Side-chain swaps in an antibody against a bacterial DNA-binding protein

The target is a DNA-binding protein from Gammaproteobacteria: MPNTSITEQARQQARENLVKRGQSAKDFAEQHNLNPSTVYAVLSGQSRCRRGEAHRAAVLLGIKDGVIEQ

The starting antibody Fv, with VH and VL each numbered sequentially: VH: EVQLVQSGAEVKKPGASVKVSCKASGYTFTVYMMHWVRQAPGQGLEWIGGINPLYGAIIYRRKFQGRVTMTADTSTSTVYMELSSLRSEDTAVYYCARSNGTPFPYWGQGTLVTVSS VL: DVQVTQSPSSLSASVGDRVTITCRSSQSLLLDSGNNGLSWYLHKPGKAPQLLIYEASKRASGVPDRFSGSGSGTDFTLTISSLQPEDFATYYCMQSLDLPRTFGQGTKVEIK

The two are predicted to dock like this:
């Protein structure tokens, strides 16, 4: 089974959504009280987004399905 | 009670667009993702995409990218799905479904979209 | 994409029969939580799908205990211990490991 990760497709869409909103990853992080480095790691695929701040960032970015906490 | 109420049936010609609405009530609209699923006659359930209503982040199944747009209006607790460049194979019942993170416990009643000449 | 395949595509049964439907995934559905991202739905024409089982084995609220789910990893089973008249429907599994969400092709349970 080809494993073109949906996670990379989702990350690409999230990056495009930020561009469409005119919003940098840093702006997004500030809006949601996230560490910018966490948002960068999630968008780049460096984080597995399993727990904590990375999970929250991934849900807010639309990469993961989950309870949307503000 | 959680309710998802969809707009009524649509009949469209090939090449047109259709916009289906899904009004949510009975929960905090921005806490959960909304998904769209369709079923063509004689076929199984097919996921189309999902939307994060708080931020508007949107993920579409690859086969629909370029033809589908999902939006949310938090002031009316309504999500919309618009499908363009309609073909006969897009004839289906379209459902909105609210996620609890993994399962879809709540579904709209379905909207029949018929594409015919 | 994660793909799930159901077996059988259809079956005929009588009221009171034990019915077993299987779902096989192209990847393990075991989540970091230790739960499996697999749910089962009942669907009748003209009605919305109804969640029966989530996390492979947990019954949704209001679902009768004749419905049970089992399995882990790649192989999952829905069992109806004693089929009732309202259970004649099409059943679908869905994986929730990743987006896109993907459904099995369905299993139609028909009256014999």
């Amino acid at each position: 089974m080809p494993n073109t990760s949906i996670t990379e497709q989702a990350r690409q869409q999230a990056r495009e959504n930020l561009v469409k909103r005119g919003q940098s990853a840093k702006d997004f992080a500030e809006q949601h009280n996230l560490n910018p480095s966490t948002v960068y790691a999630v968008l780049s695929g460096q984080s597995r987004c399993r727990r904590g701040e990375a999970h929250r960032a991934a849900v807010l970015l639309g990469i993961k399905d989950g309870v949307i906490e503000q | 009670e959680v309710q998802l109420v969809q707009s009524g049936a649509e009949v469209k010609k090939p090449g047109a667009s259709v916009k289906v609405s899904c009004k949510a009530s009975g929960y905090t609209f921005t806490v959960y993702m909304m998904h769209w699923v369709r079923q063509a006659p004689g076929q199984g359930l097919e996921w189309i995409g999902g939307i994060n209503p708080l931020y508007g982040a949107i993920i579409y199944r690859r086969k629909f990218q370029g033809r589908v747009t999902m939006t949310a209006d938090t002031s009316t607790s309504t999500v919309y799905m618009e499908l363009s460049s309609l073909r006969s194979e897009d004839t289906a019942v379209y459902y909105c479904a609210r996620s609890n993170g993994t399962p879809f416990p709540y579904w709209g009643q379905g909207t029949l979209v018929t594409v015919s000449s | 994409d994660v793909q799930v395949t159901q077996s059988p595509s259809s079956l005929s049964a009588s009221v009171g029969d034990r019915v077993t439907i299987t779902c096989r995934s192209s990847q393990s559905l075991l989540l970091d939580s230790g739960n499996n991202g697999l749910s089962w739905y009942l669907h009748k024409p003209g009605k919305a799908p109804q969640l029966l089982i989530y996390e492979a084995s947990k019954r949704a609220s209001g679902v009768p205990d004749r419905f049970s789910g089992s399995g882990s990893g790649t192989d999952f089973t829905l069992t109806i211990s004693s089929l009732q008249p309202e259970d004649f429907a099409t059943y679908y599994c869905m994986q929730s490991l990743d987006l896109p969400r993907t459904f099995g092709q369905g299993t139609k349970v028909e009256i014999k």

Every structure and binding change here is a computational prediction, unconfirmed by measurement.

1. The first trial swaps VH tyrosine 32 to leucine, and the variant is predicted to bind more weakly than the start. The tyrosine, in CDR-H1, rests against the target's Val67. Leucine may not replace that broad ring surface, though the variant yields no reliable structure to check.

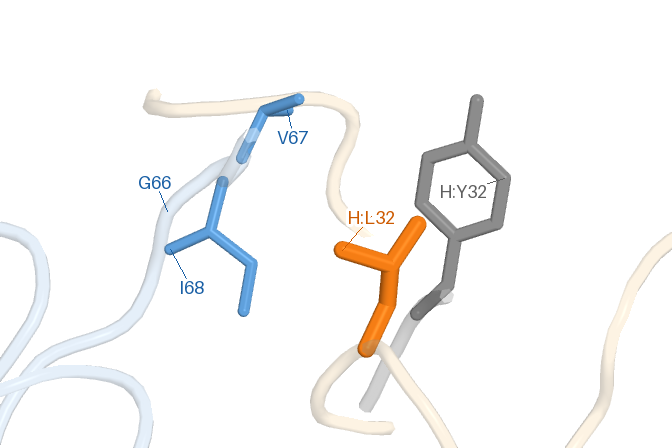
VH tyrosine 32 to leucine, with the old side chain gray, the new one orange, and target Gly66, Val67 and Ile68 blue. Here and below, any dashes link polar atoms that lie close in one sampled model; the description keeps to bonds found in a majority of the models.

2. Swapping VH asparagine 52 to phenylalanine and VH serine 99 to arginine brings a predicted loss. The asparagine, in CDR-H2, hydrogen-bonds to the backbone of target Val59, and the serine, in CDR-H3, to target Asp65. Bulky replacements could crowd these sites, but the modelled complex is uncertain and neither swap can be blamed alone.

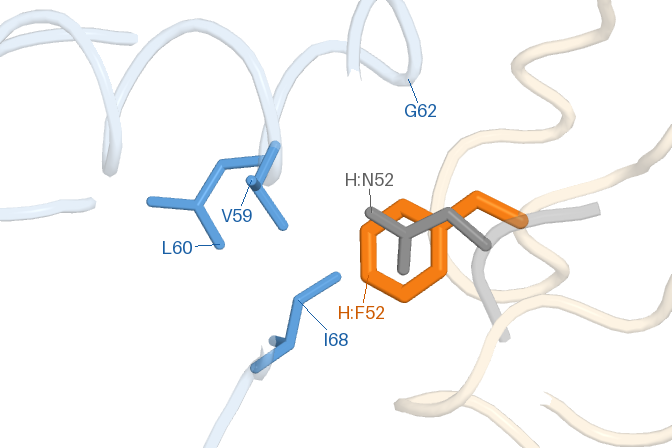
VH asparagine 52 to phenylalanine, near target Val59, Leu60 and Ile68.

3. VH isoleucine 58 to glutamine appears beneficial to predicted binding. In CDR-H2, isoleucine only grazes the target's Gln13 and Asn17, whereas glutamine makes a backbone hydrogen bond with Asn17. A polar residue plausibly suits this polar helix face, although VH Tyr55 and VL Pro100 each lose a contact. This variant becomes the running best.

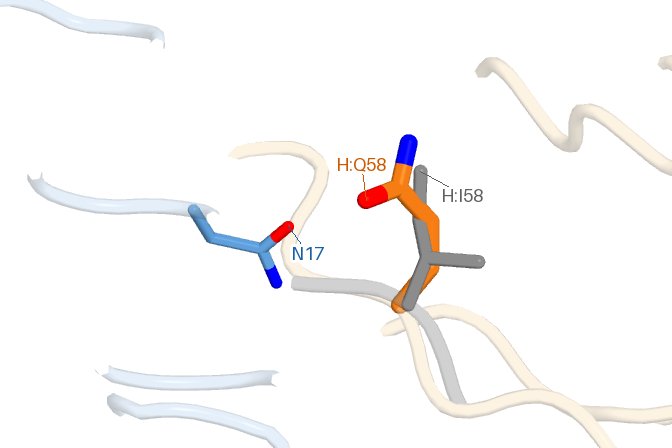
VH isoleucine 58 to glutamine, beside target Asn17.

4. With VH phenylalanine 104 to histidine, the design performs far worse in the prediction than the running best. This CDR-H3 ring hardly reaches target Asp65, and the variant cannot be placed reliably, so contacts do not explain the drop. The hydrophobic ring may support the antibody's own loop.

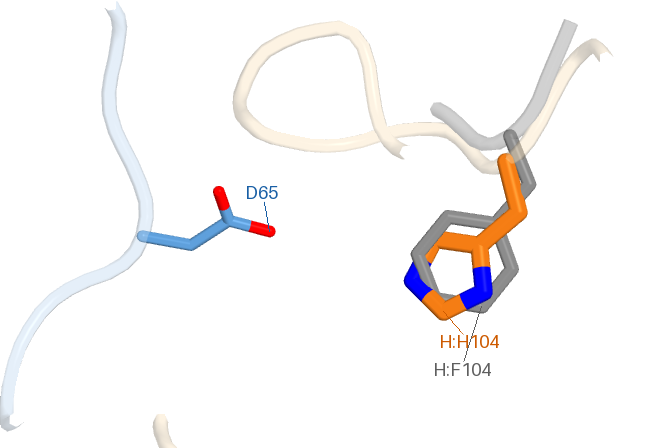
VH phenylalanine 104 to histidine, near target Asp65.

5. For VH glycine 101 to glutamate, binding is expected to deteriorate. The CDR-H3 glycine brushes target Asp65 and Gly66. Glutamate settles against Gly66, and contacts form elsewhere with target Gln13 and Ile63. Placing a negative charge near Asp65 may cost more than this packing returns.

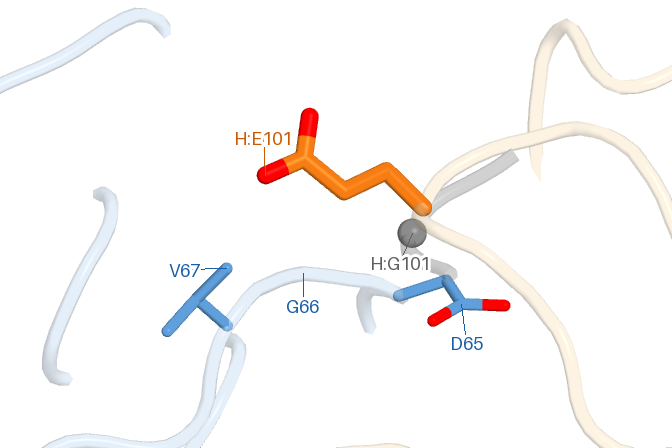
VH glycine 101 to glutamate, with target Asp65, Gly66 and Val67.

6. Swap VL aspartate 98 to glutamine, and the variant is predicted to bind tighter than the running best. This CDR-L3 position keeps touching target Ser5 and trades a hydrogen bond to the Ile6 backbone for packing against Thr7. The longer, neutral side chain may lie better along this loop, though several VH contacts also shift. The swap is kept.

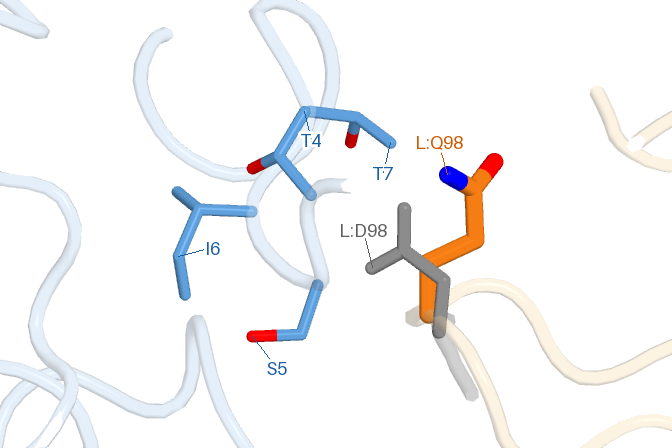
VL aspartate 98 to glutamine, along target Ser5, Ile6 and Thr7.

7. The computed consequence of VH tyrosine 55 to serine is a large loss. The CDR-H2 tyrosine lies against target Arg21, Gln23, Phe28 and His32, with a hydrogen bond to Gln23 and a backbone one to Arg21. Serine is too short to span that patch, but without a trustworthy structure for this variant, the cause stays open.

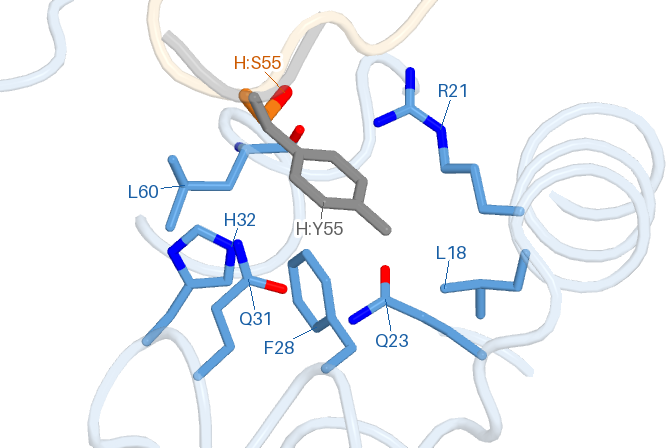
VH tyrosine 55 to serine, laid onto the earlier design's pose near target Arg21, Gln23, Phe28 and His32.

8. VH tyrosine 55 to methionine looks detrimental to modelled binding. Methionine still reaches target Phe28 and His32, but gives up the tyrosine's contacts with Arg21 and Gln23. Its neighbours VH Leu54, Gly56 and Ala57 lose contacts too, suggesting that the whole loop sits less well.

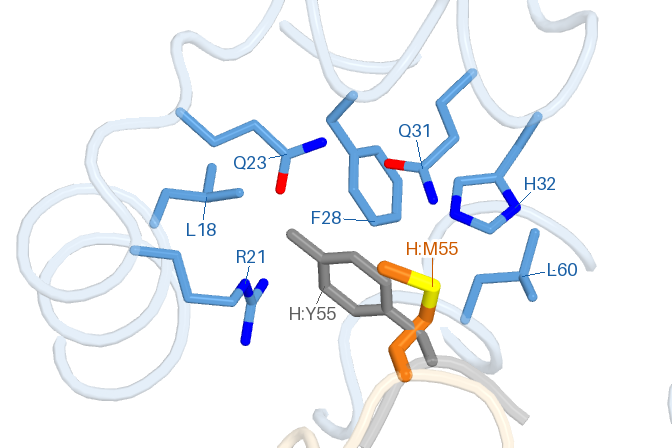
VH tyrosine 55 to methionine, with target Arg21, Gln23, Phe28 and His32.

9. Changing VL leucine 99 to lysine is predicted to leave the design far worse than the running best. The CDR-L3 leucine makes a backbone hydrogen bond with target Thr7 and leans on Lys64 and Asp65. No dependable complex emerges with lysine, whose charge may be unwelcome in a snug site beside the target's own Lys64.

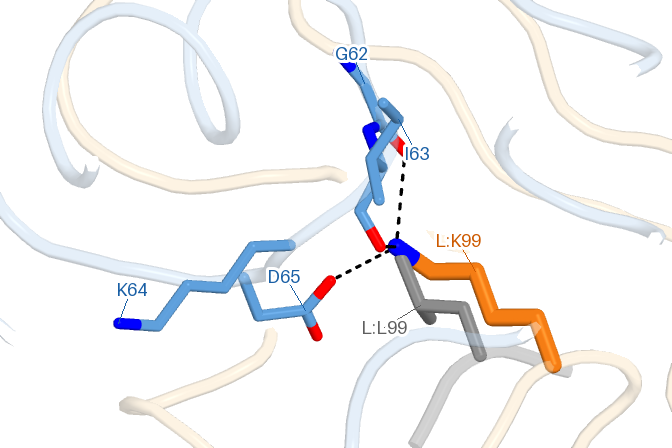
VL leucine 99 to lysine, near target Ile63, Lys64 and Asp65.

10. For VH valine 31 to arginine, predicted binding improves. This CDR-H1 position keeps its backbone-to-backbone hydrogen bond with target Ile68 and stops packing against Val67. Arginine adds no contact of its own, so the benefit may be indirect: VH Asn52 now meets target Ile68 and VH Leu54 meets Gln70, while some other contacts lapse. The swap carries forward.

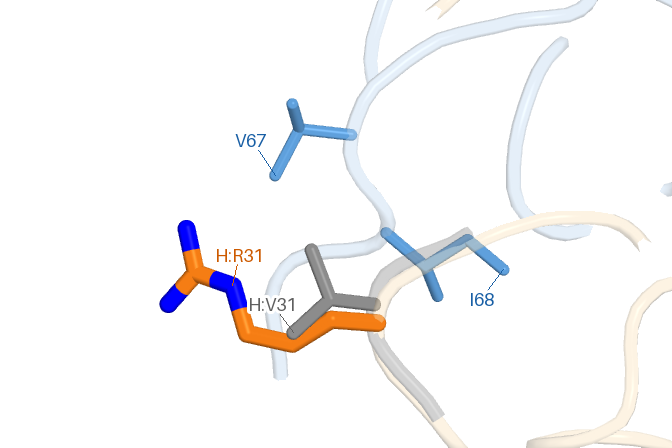
VH valine 31 to arginine, beside target Val67 and Ile68.

11. With VH alanine 57 to asparagine, computed binding is weaker than for the running best. The new CDR-H2 residue retains alanine's contact with target Leu61 and adds hydrogen bonds to Arg21 and the Leu60 backbone. However, VH Tyr55 loses contacts with target Arg21, Gln23 and Phe28. The new bonds may not repay the cost of burying an amide and rearranging its surroundings.

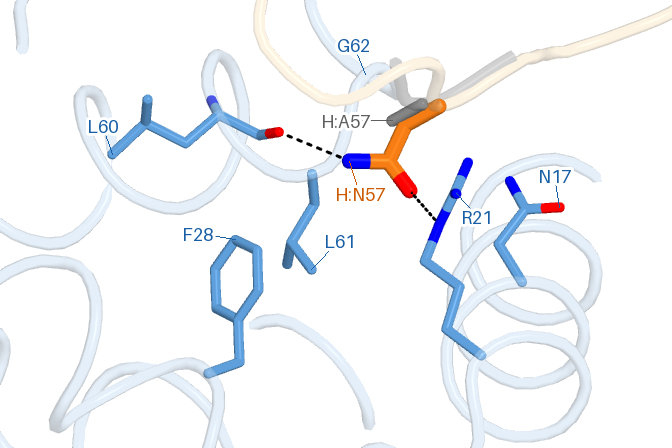
VH alanine 57 to asparagine, among target Arg21, Leu60 and Leu61.

12. Pairing VL leucine 97 to serine with VL glutamine 98 to threonine gives a large predicted loss. Threonine preserves the packing against target Ser5 and Thr7, but serine drops leucine's contact with Asn3 and only skims Ser5. VL Leu30 also loses its backbone hydrogen bond to target Asn3. A looser hold on that end of the target is plausible, though these CDR-L3 swaps are not tested separately.

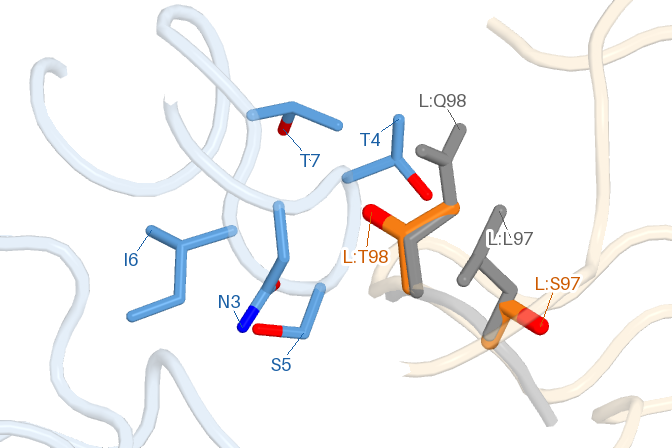
VL leucine 97 to serine and glutamine 98 to threonine, along target Asn3 through Thr7.

13. VH tyrosine 55 to serine, tried on the current running best, appears to help predicted binding. Serine leaves the tyrosine's patch around target Arg21 and Phe28, instead touching Leu60 and hydrogen-bonding to its backbone. VH Leu54 shifts from target Gln70 to Leu60, while VH Asn52 loses contacts with Leu60 and Ile68. This swap fares far worse in trial 7, whose design differs only at VH position 31. The loop's seating may depend on that residue, or the earlier, uncertain model may mislead. Serine is kept.

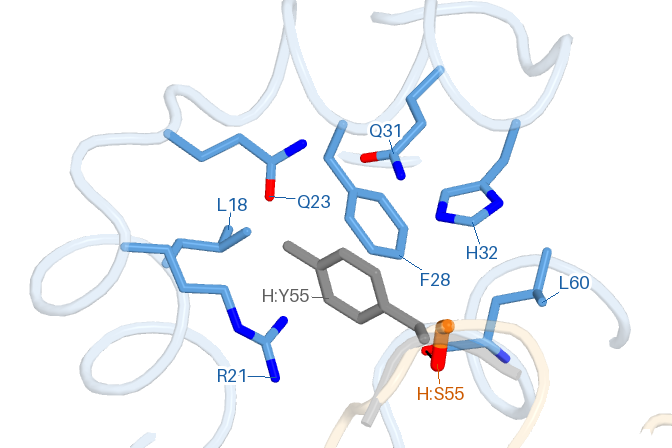
VH tyrosine 55 to serine, with target Arg21, Phe28 and Leu60.

14. The variant with VL proline 100 to leucine and VL arginine 101 to tyrosine outperforms the running best in the prediction. Leucine touches target Gln9, as proline does. Tyrosine replaces a salt bridge to target Asp65 with a hydrogen bond and packing, and CDR-H2 gains contacts with target Ile68 and Gln70. Asp65 seems not to need a charged partner, though the credit cannot be divided. Both CDR-L3 swaps carry forward.

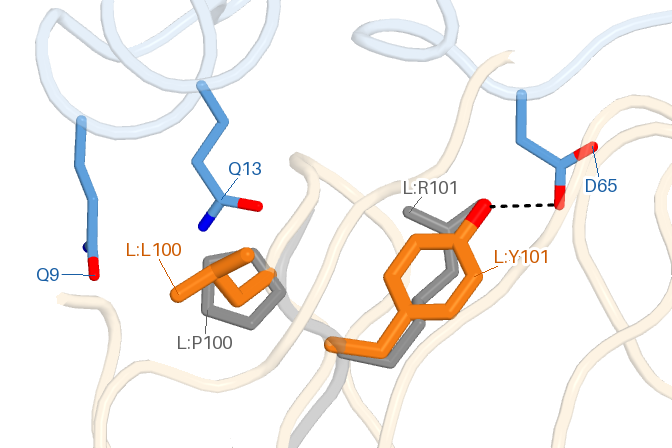
VL proline 100 to leucine and arginine 101 to tyrosine, with target Gln9, Gln13 and Asp65.

15. For VH asparagine 52 to glutamine, binding is expected to stay about the same. The longer amide rests against target Val59, giving up the hydrogen bond to its backbone and the contact with Ile68. New packing by VH Tyr32 and VL Leu99 may compensate. The running best keeps asparagine.

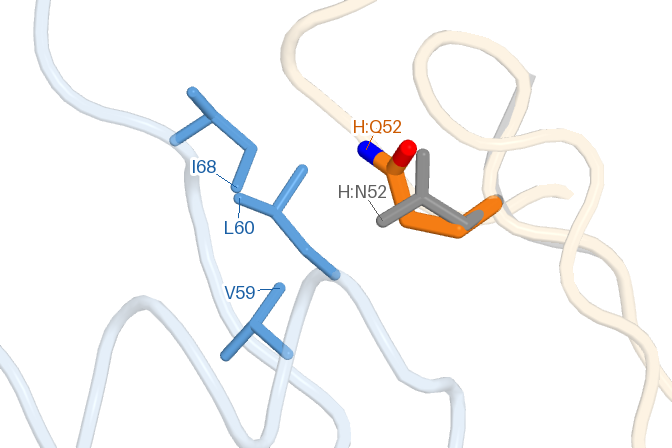
VH asparagine 52 to glutamine, near target Val59, Leu60 and Ile68.

16. After VL leucine 31 to valine, the variant and the running best are predicted to bind about equally. Neither side chain holds a steady target contact from this CDR-L1 position, which probably explains the tie, even though VL Ser28 gains a backbone hydrogen bond to target Asn3. Leucine stays.

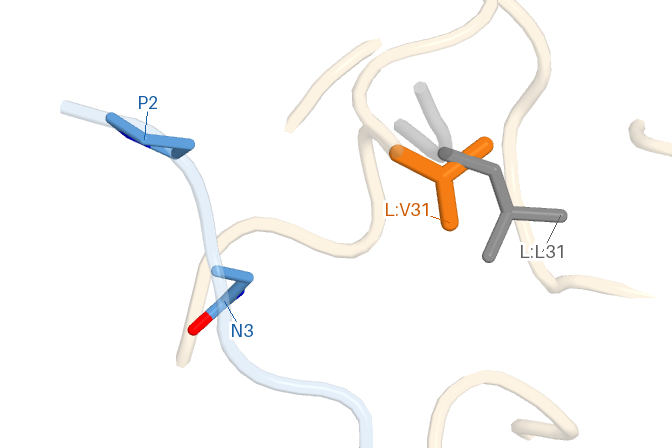
VL leucine 31 to valine, near target Pro2 and Asn3.

17. Swapping VH glycine 101 to lysine makes little computed difference. Glycine only skirts target Asp65, Gly66 and Val67, and lysine finds no lasting partner. Set beside trial 5, this suggests that the position tolerates length better than negative charge. Glycine stays.

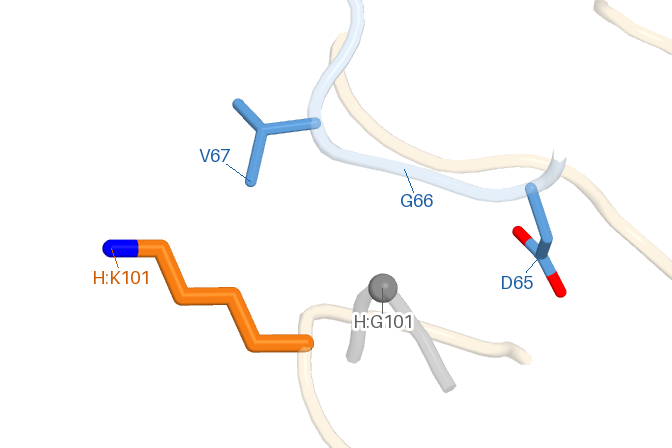
VH glycine 101 to lysine, with target Asp65, Gly66 and Val67.

The overall best is the design from trial 14, predicted to bind far better than the start, with a confidently modelled interface. It carries VH Arg31, Ser55 and Gln58, and VL Gln98, Leu100 and Tyr101.

Its sequence: VH: EVQLVQSGAEVKKPGASVKVSCKASGYTFTRYMMHWVRQAPGQGLEWIGGINPLSGAQIYRRKFQGRVTMTADTSTSTVYMELSSLRSEDTAVYYCARSNGTPFPYWGQGTLVTVSS VL: DVQVTQSPSSLSASVGDRVTITCRSSQSLLLDSGNNGLSWYLHKPGKAPQLLIYEASKRASGVPDRFSGSGSGTDFTLTISSLQPEDFATYYCMQSLQLLYTFGQGTKVEIK

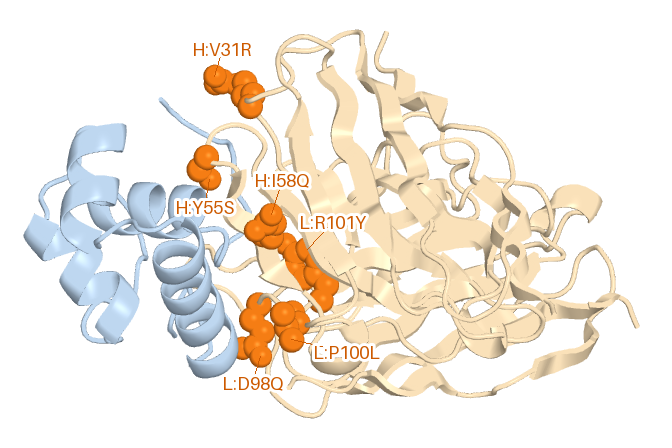
The final complex, with the target pale blue, the antibody pale orange and the side chains that differ from the start as orange spheres.

What does this target want from a binder? The predictions favor surrounding its Asp65 with hydrogen-bonding side chains, here VH His35, VH Ser99 and VL Tyr101, with VH Met33 packed alongside. On either side, hydrophobic residues meet the same target loop: VL Leu99 at Ile63 and Lys64, and VH Pro53 and Leu54 at Ile68, which also pairs with the backbone of VH Arg31.

Against the target's helices, they favor an amide at VH 52, a small residue at VH 57 and glutamine at VH 58. Serine at VH 55 is favored only in the design that has VH Arg31. Near the target's N-terminus, they favor keeping VL Leu97 and Gln98 together, while elsewhere VL Asp32 supplies a salt bridge to target Arg50.

The predictions argue against negative charge at VH 101, lysine at VL 99, methionine at VH 55, and bulky residues at VH 52 and 99 together. They also prefer tyrosine to leucine at VH 32, and strongly prefer phenylalanine to histidine at VH 104, even though that ring scarcely meets the target.